Substitutions in a nanobody against a DUF2007 domain-containing protein

The target is a DUF2007 domain-containing protein from Thermithiobacillus: MRKIYQAANLFEAQILRDRLEAAHLRAEVFNAHAHSAAGALPVTEIYPEVWILEDNDWDLALRVLGEYQAELQAGNQCERRCQKCGEMVPGNFASCWNCGTELAEDC

The starting nanobody, numbered sequentially like the target: QVQLQESGGGLVQPGGSLRLSCAASGSIASMLLLGWYRQAPGKQRELVAAILIGGTTHYADSVKGRFTISRDNAKNTVYLQMNSLKPEDTAVYYCTAIEYGSNEDYWGQGTQVTVSS

Folding the sequences together gives this model.
């Protein structure tokens, strides 16, 4: 087994695991915190980890990770101006983060 | 701080439909991730559906083609349309969101969905 990713949150980790499994790459999430209604665990320095179970899957798993990260971050290299409120928004947002107005999808 | 409140759960027969709603106390337009989890008694919490920052949707294999996630930014509400419900869909459904930038996570208190003859 090899750790491929340390996620900032459980939600992000589980989407990546599902993407890996959809590509027929066996993966597990470790350090998944139970989010209970009663409280939060101390979160500093404890992050969910995504691990590949078969070492031979590593190169394919890195490709899946790269595609996933591009969905979350690659549009941040350009910005769009919201027509309603004038806020500059990262280009990968479908909606203005200030007022909620839907933006053109091109960057 | 954003608070999430689920509604629309209930008892339904197999093959039936429900629509879950998740009302946020603040803007959902700036969220990195929006979605739904579920937890059946004695089982681990599992991801059901998500909307990513760019508008792409994600579904667990067990619900693909039956469930649809959507959002209404003007109402600060996330929806889960659940069709062709099965007994295996019985769980408490939780709304969740991850804030862009801070990566702060928010969770609702959950709504019960029961699919039973």
């Amino acid at each position: 087994m090899r750790k491929i990713y340390q996620a900032a949150n459980l939600f992000e980790a589980q989407i990546l695991r599902d993407r890996l499994e959809a590509a027929h790459l066996r993966a597990e999430v470790f350090n998944a915190h139970a989010h209970s209604a009663a409280g939060a665990l101390p979160v500093t320095e404890i992050y969910p980890e995504v691990w590949i179970l078969e070492d031979n899957d590593w190169d394919l798993a890195l490709r899946v990770l790269g595609e996933y990260q591009a969905e979350l971050q690659a549009g941040n290299q350009c910005e769009r101006r919201c027509q309603k409120c004038g806020e500059m928004v990262p280009g990968n947002f479908a909606s203005c983060w200030n007022c909620g107005t839907e933006l053109a999808e091109d960057c | 701080q954003v608070q999430l409140q689920e509604s629309g759960g209930g008892l339904v027969q197999p093959g039936g439909s429900l629509r879950l709603s998740c009302a946020a106390s603040g803007s959902i337009a700036s969220m990195l991730l929006l979605g739904w989890y579920r937890q059946a008694p004695g089982k681990q919490r599992e991801l059901v559906a998500a909307i990513l920052i760019g508008g792409t949707t994600h579904y667990a294999d067990s619900v693909k083609g039956r469930f649809t996630i959507s959002r209404d930014n003007a109402k600060n509400t996330v929806y889960l349309q659940m069709n062709s419900l099965k007994p295996e869909d019985t769980a408490v459904y939780y709304c969740t969101a991850i804030e862009y930038g801070s990566n702060e996570d928010y969770w609702g208190q959950g709504t019960q969905v029961t699919v039973s003859s």

Every structure and binding outcome here is a computed prediction, and none was measured.

Q: Is S30D/T96S predicted to be positive, negative or null for affinity?

A: Negative, most likely. Ser30 in CDR1 rests against the target's Trp97, and Thr96 in CDR3 against its Phe11. The variant cannot be placed reliably. A new charge beside one aromatic ring, or a lost methyl beside the other, could be responsible.

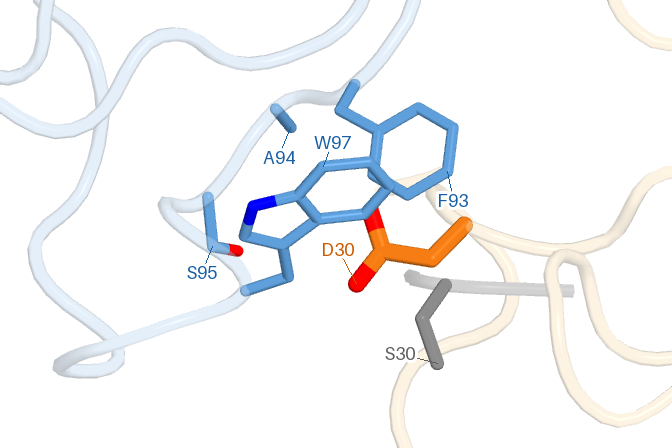
S30D near the target's Ser95 and Trp97, with the old side chain gray, the new one orange and target residues blue. The close-ups each come from a single predicted structure, whose polar contacts are dashed; the text counts only contacts that most of the models share.

Q: Is S30M/I98L predicted to improve on the parent sequence, still the starting design?

A: No, it is roughly equal. The pose shifts, and binder residue 30 trades the target's Trp97 for Asn76. In CDR3, Leu98 keeps isoleucine's contact with target Asn9 but loses Phe11. The binder gains packing on Tyr68, Leu72 and Gly75 while giving up Phe93 and a hydrogen bond to Ser95, changes that seem to cancel. Neither substitution is kept.

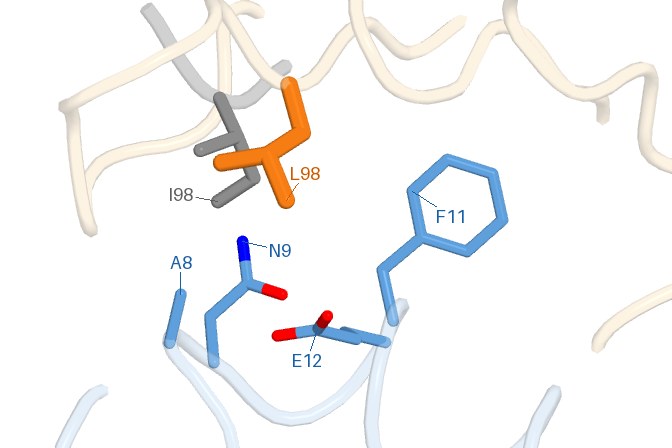
I98L beside the target's Asn9 and Phe11.

Q: Is L33K/L52F predicted to bind more tightly or more loosely than the parent sequence?

A: More loosely. Leu33 in CDR1 nestles against the target's Phe11, Glu12 and Ile15, and Leu52 in CDR2 against its Glu71 and Leu72. No dependable pose emerges. Lysine may put a charge on a largely greasy patch, despite the nearby glutamate, or phenylalanine may be too bulky.

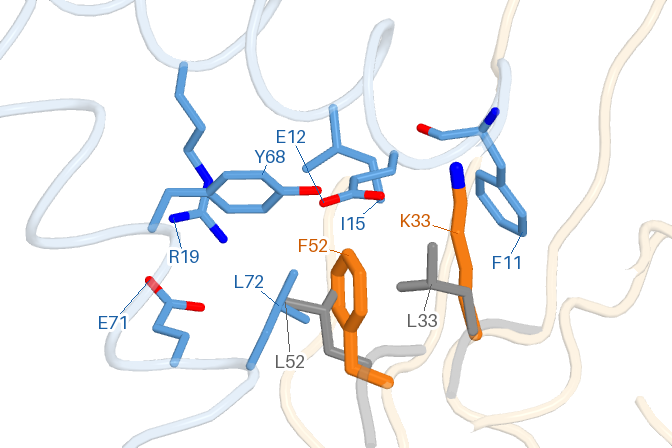
L33K/L52F laid onto the earlier pose, near the target's Phe11, Glu12, Ile15, Glu71 and Leu72.

Q: Suppose L34Y/I53Y were present. Would the predicted binding be poorer?

A: No, about as good as before. Leu34 in CDR1 only grazes the target's Phe11, while Ile53 in CDR2 lies against its Leu72, Asn92 and Phe93. The placement with both tyrosines is uncertain, so contacts cannot explain the tie. The parent sequence stays.

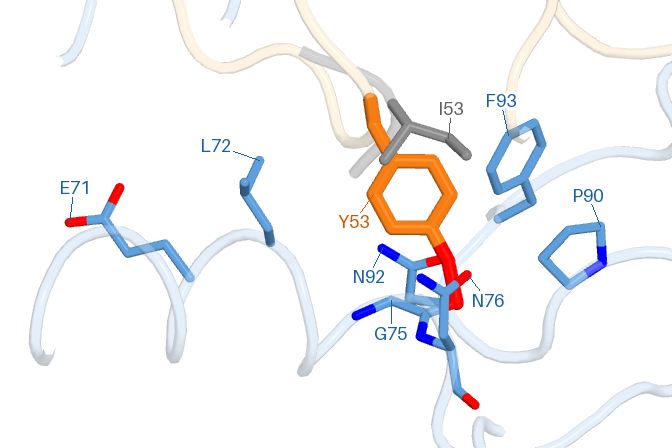
I53Y near the target's Leu72, Asn92 and Phe93.

Q: Is D105E a predicted improvement over the parent sequence?

A: Yes, an improvement. Asp105 in CDR3 merely brushes the target's His35, whereas Glu105 packs against its Asn9. The charge is unchanged, so the extra methylene's reach is a plausible cause. Elsewhere, binder Leu52 gains target Tyr68, and binder Tyr100 loses Trp97. D105E joins the parent sequence.

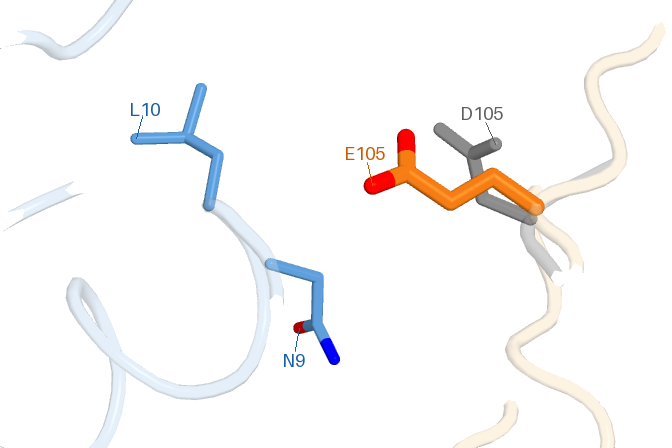
D105E near the target's Asn9 and Leu10, with the old binder laid onto the new pose.

Q: Does L32V/L34I/A50S represent an improvement in predicted binding?

A: No, a large regression, with no trustworthy pose. Leu32 in CDR1 touches the target's Leu72, Ala50 in CDR2 sits against its Phe11, and binder Leu34 skims that ring. Valine shortens the reach, isoleucine moves a branch toward the backbone, and serine adds a hydroxyl beside a nonpolar surface. Any of these might hurt.

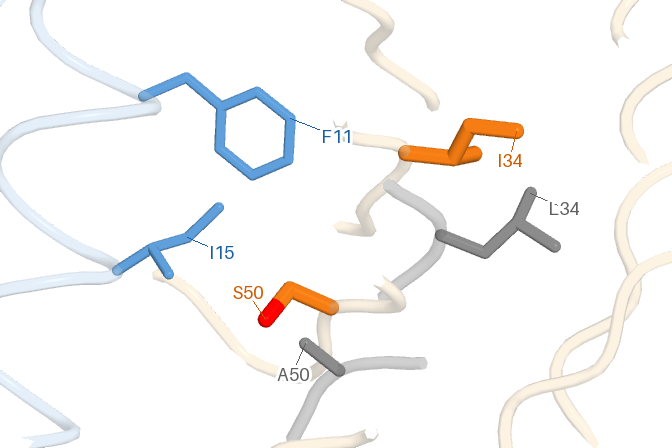
A50S and L34I near the target's Phe11 and Ile15.

Q: How does L52A/I53L rate for predicted affinity: positive, negative or null?

A: Strongly negative, most likely. In the parent sequence, Leu52 covers the target's Tyr68 and Leu72, and Ile53 meets its Leu72 and Asn92. The variant finds no settled position. Alanine removes most of a hydrophobic side chain, a likely cost, although the altered branching at 53 may contribute.

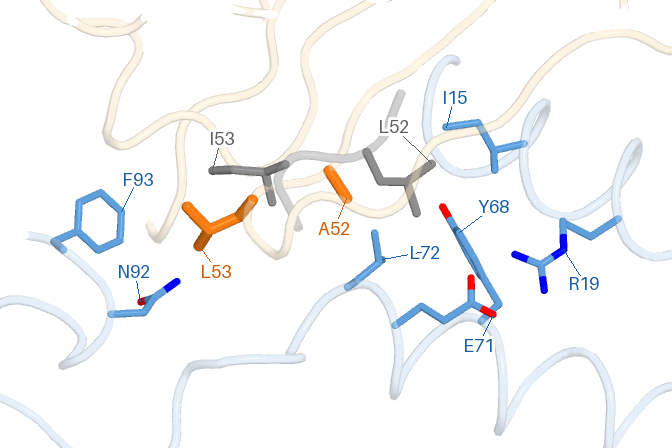
L52A/I53L near the target's Tyr68, Leu72 and Asn92.

Q: Is G54S/H58N predicted to improve on the parent sequence?

A: Yes, an improvement. In CDR2, Gly54 hardly reaches the target's Glu71, but Ser54 packs against it and hydrogen-bonds to its backbone, through both main chain and side chain. Asn58 keeps histidine's contact with target Ile15 and its bond to Asp18, trading packing on Asp18 for a bond to Arg19. Binder Ala50 and Leu52 also gain Ile15, and Thr56 gains Glu71. Small polar groups appear to suit this charged edge, though the credit cannot be divided. Both are carried forward.

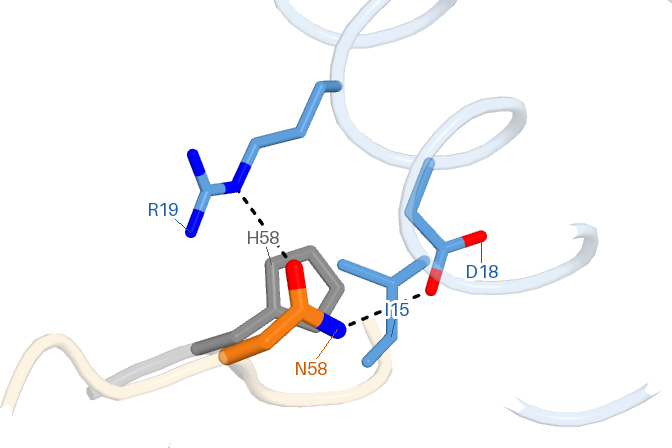
H58N beside the target's Ile15, Asp18 and Arg19.

Q: Is L32F/S54G/N58Q expected to bind more tightly or more loosely than the parent sequence?

A: Much more loosely, and its position is unresolved. Glycine removes the binder hydroxyl that bonds to target Glu71. Glutamine lengthens the amide that bridges the target's Asp18 and Arg19, and phenylalanine enlarges the side chain facing its Leu72. Lost bonding and crowding are both plausible.

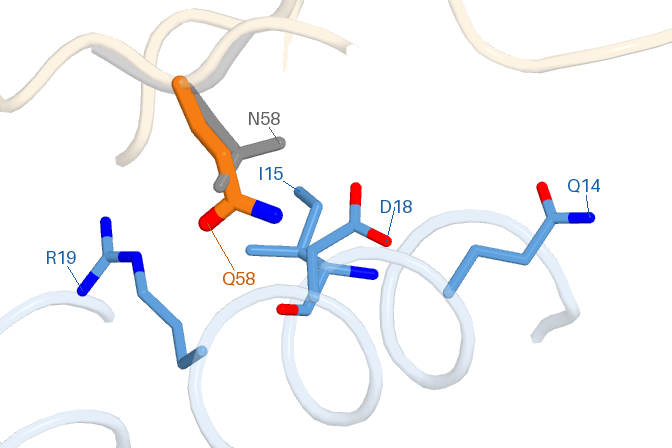
N58Q laid onto the earlier pose, near the target's Ile15, Asp18 and Arg19.

Q: Suppose S54G/N58Y were present. Would this be predicted to make a poorer binder?

A: Yes, a far poorer one, again without a reliable pose. The serine facing target Glu71 is gone, and a large ring replaces the compact amide beside its Asp18 and Arg19. Earlier designs dock well with Gly54, which casts suspicion on the tyrosine, but this step does not isolate it.

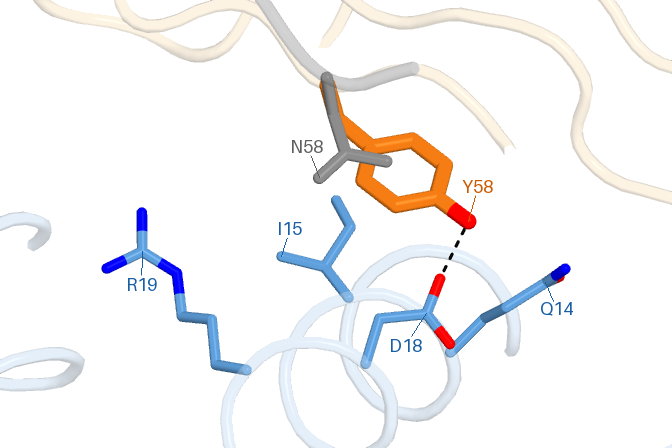
N58Y near the target's Gln14, Ile15, Asp18 and Arg19.

Q: Is N103F a predicted improvement over the parent sequence?

A: No, a step backward. Asn103 in CDR3 makes only a glancing contact with the target's Ala8, and Phe103 packs against it. The contacts do not explain the decline, though a lone methyl group may offer too little cover for so large a hydrophobic ring.

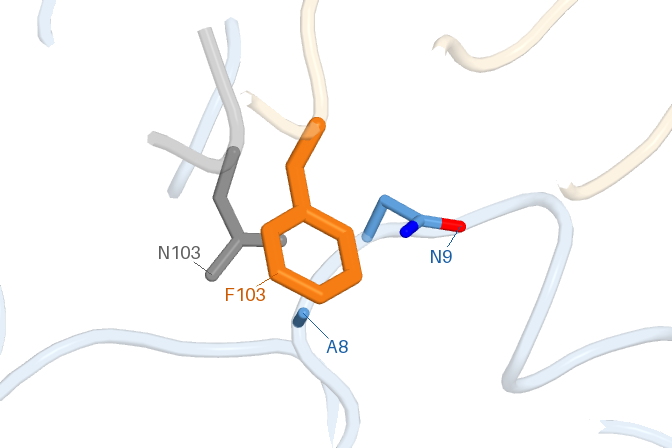
N103F beside the target's Ala8 and Asn9.

Q: Does S54D/N58H represent an improvement in predicted binding?

A: No, a large regression, and the variant cannot be docked with confidence. Aspartate replaces the binder serine bonded to target Glu71, setting like charges close together. Histidine replaces the asparagine bonded to the target's Asp18 and Arg19, but it fits there in the starting design, so repulsion at 54 is the likelier explanation.

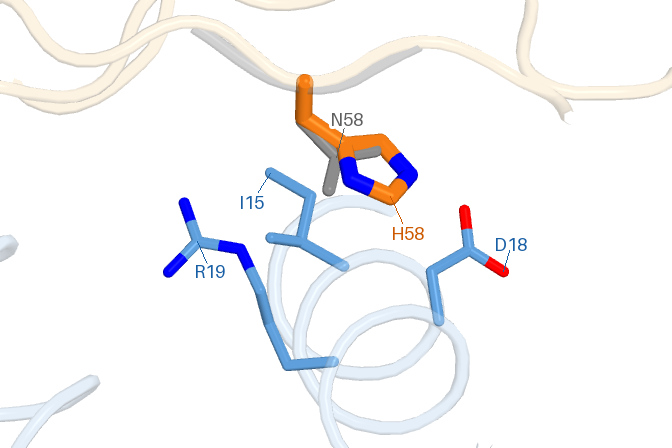
N58H laid onto the earlier pose, near the target's Ile15, Asp18 and Arg19.

Q: Is L32M/L34A/G35A positive, negative or null for predicted affinity?

A: Strongly negative, most likely, with no credible pose. In CDR1, methionine replaces the leucine touching target Leu72. Binder Leu34 and Gly35 scarcely meet the target's Phe11, so their contacts explain little. Shrinking one and enlarging the other may disturb the nanobody's own packing.

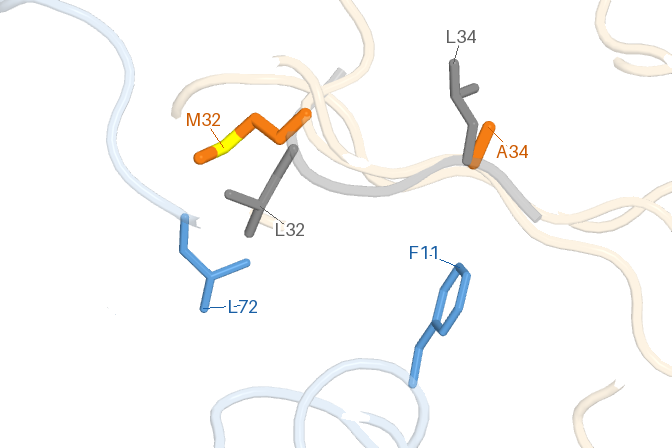
L32M and L34A laid onto the earlier pose, near the target's Phe11 and Leu72.

Q: Is I98T predicted to improve on the parent sequence?

A: Yes, an improvement. Ile98 in CDR3 packs against the target's Asn9 and Phe11, whereas Thr98 hydrogen-bonds to Asn9. Threonine keeps the branched shape while offering that amide a polar partner, which apparently outweighs the lost packing. Binder Asn103 and Glu105 also settle against target Ala8 and Asn9, respectively. I98T is kept.

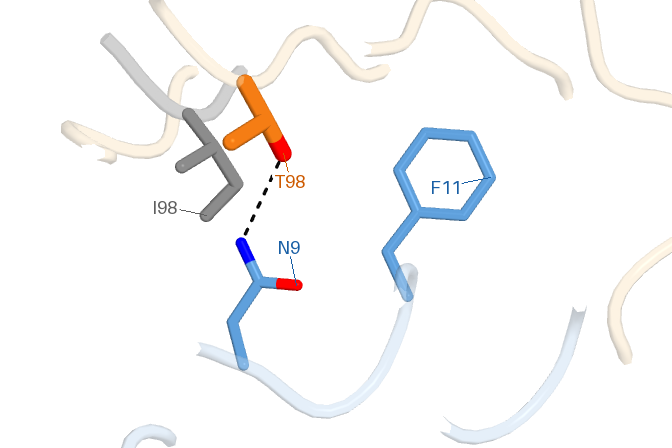
I98T beside the target's Asn9 and Phe11.

Q: Is I53V/T56S predicted to bind more tightly or more loosely than the parent sequence?

A: More tightly. In CDR2, Ile53 leans on the target's Leu72, while Val53 meets its Phe93 and forms a backbone-to-backbone hydrogen bond with Ala94. Thr56 packs against target Glu71, while Ser56 bonds to both Glu71 and Arg19. The binder's framework Asn73 engages target Ser95 and Gly100, and its Tyr100 meets Phe93. Smaller side chains may let the loop sit closer. Both are carried forward.

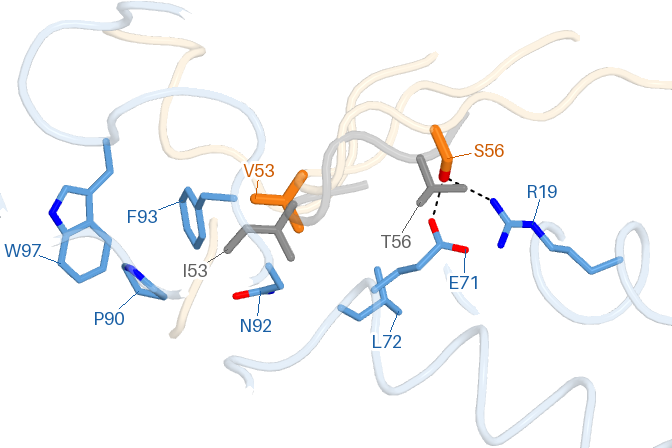
I53V/T56S near the target's Arg19, Glu71, Leu72 and Phe93.

Q: Suppose S27L/N58H/E104A were present. Would the predicted binding be poorer?

A: No, better. Ser27 in CDR1 has no lasting contact, but Leu27 reaches the target's Asn98. Binder Asn58, here bonded to target Arg19, gives way to a histidine that bonds to and packs against Asp18, still touching Ile15. Residue 104 in CDR3 makes no stable contact in either form. Binder Leu52 loses Ile15, and Ser56 loses its Arg19 bond. No single substitution can be credited, but histidine is evidently tolerated, supporting the suspicion of Asp54. All three are kept.

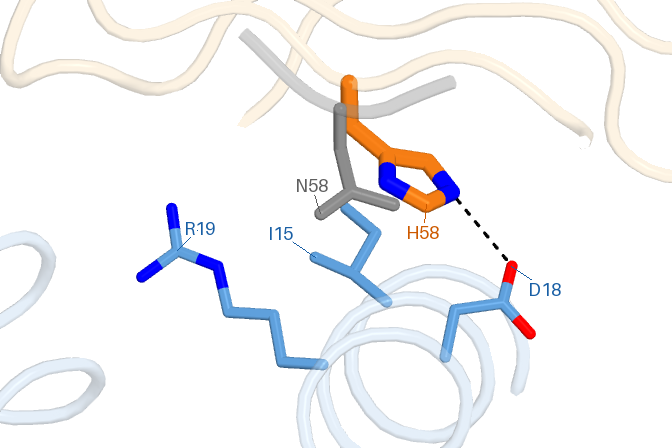
N58H beside the target's Ile15, Asp18 and Arg19.

Q: Which design comes out best?

A: The one carrying S27L/I53V/G54S/T56S/I98T/E104A/D105E, with His58 restored. It has a confidently modelled interface and is predicted to bind far better than the start.

Its sequence is: QVQLQESGGGLVQPGGSLRLSCAASGLIASMLLLGWYRQAPGKQRELVAAILVSGSTHYADSVKGRFTISRDNAKNTVYLQMNSLKPEDTAVYYCTATEYGSNAEYWGQGTQVTVSS

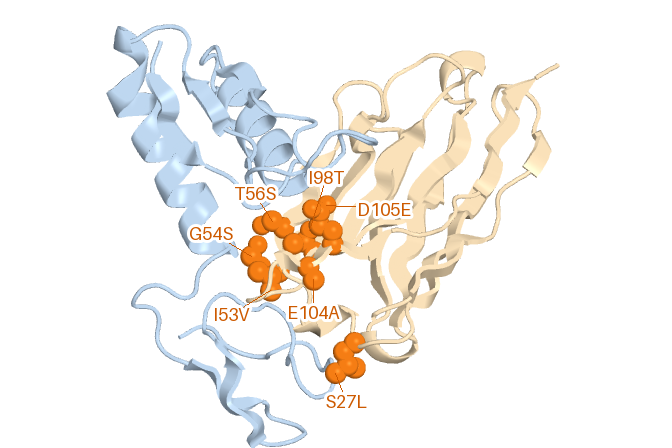
The whole final complex, with the target pale blue, the binder pale orange and side chains that differ from the start as orange spheres.

Q: What does this target want from a binder?

A: The predictions favor a nonpolar center with a polar rim. The target's Phe11 and Ile15 are covered by binder Leu33 and Ala50, with Leu47, Thr96 and Tyr37 also on Phe11, and Tyr37 bonded to Gln14. Aliphatic side chains at binder positions 32, 52 and 53 cover target Leu72. The target's loop from Phe93 to Gly100 takes packing from binder Leu27, Ser30, Val53 and Tyr100, and hydrogen bonds from Val53, Arg71 and Asn73.

At the rim, the models favor serines at binder positions 54 and 56 for target Glu71, and histidine or asparagine at 58 for Asp18. The target's Asn9 suits a threonine at 98 and a glutamate at 105, the only gains shown by single substitutions.

The predictions disfavor phenylalanine at binder position 103. Less certainly, since these come from combined substitutions, they argue against charges at 30, 33 and 54, glutamine or tyrosine at 58, resizing Leu52, adding a hydroxyl at 50, and replacing Leu32.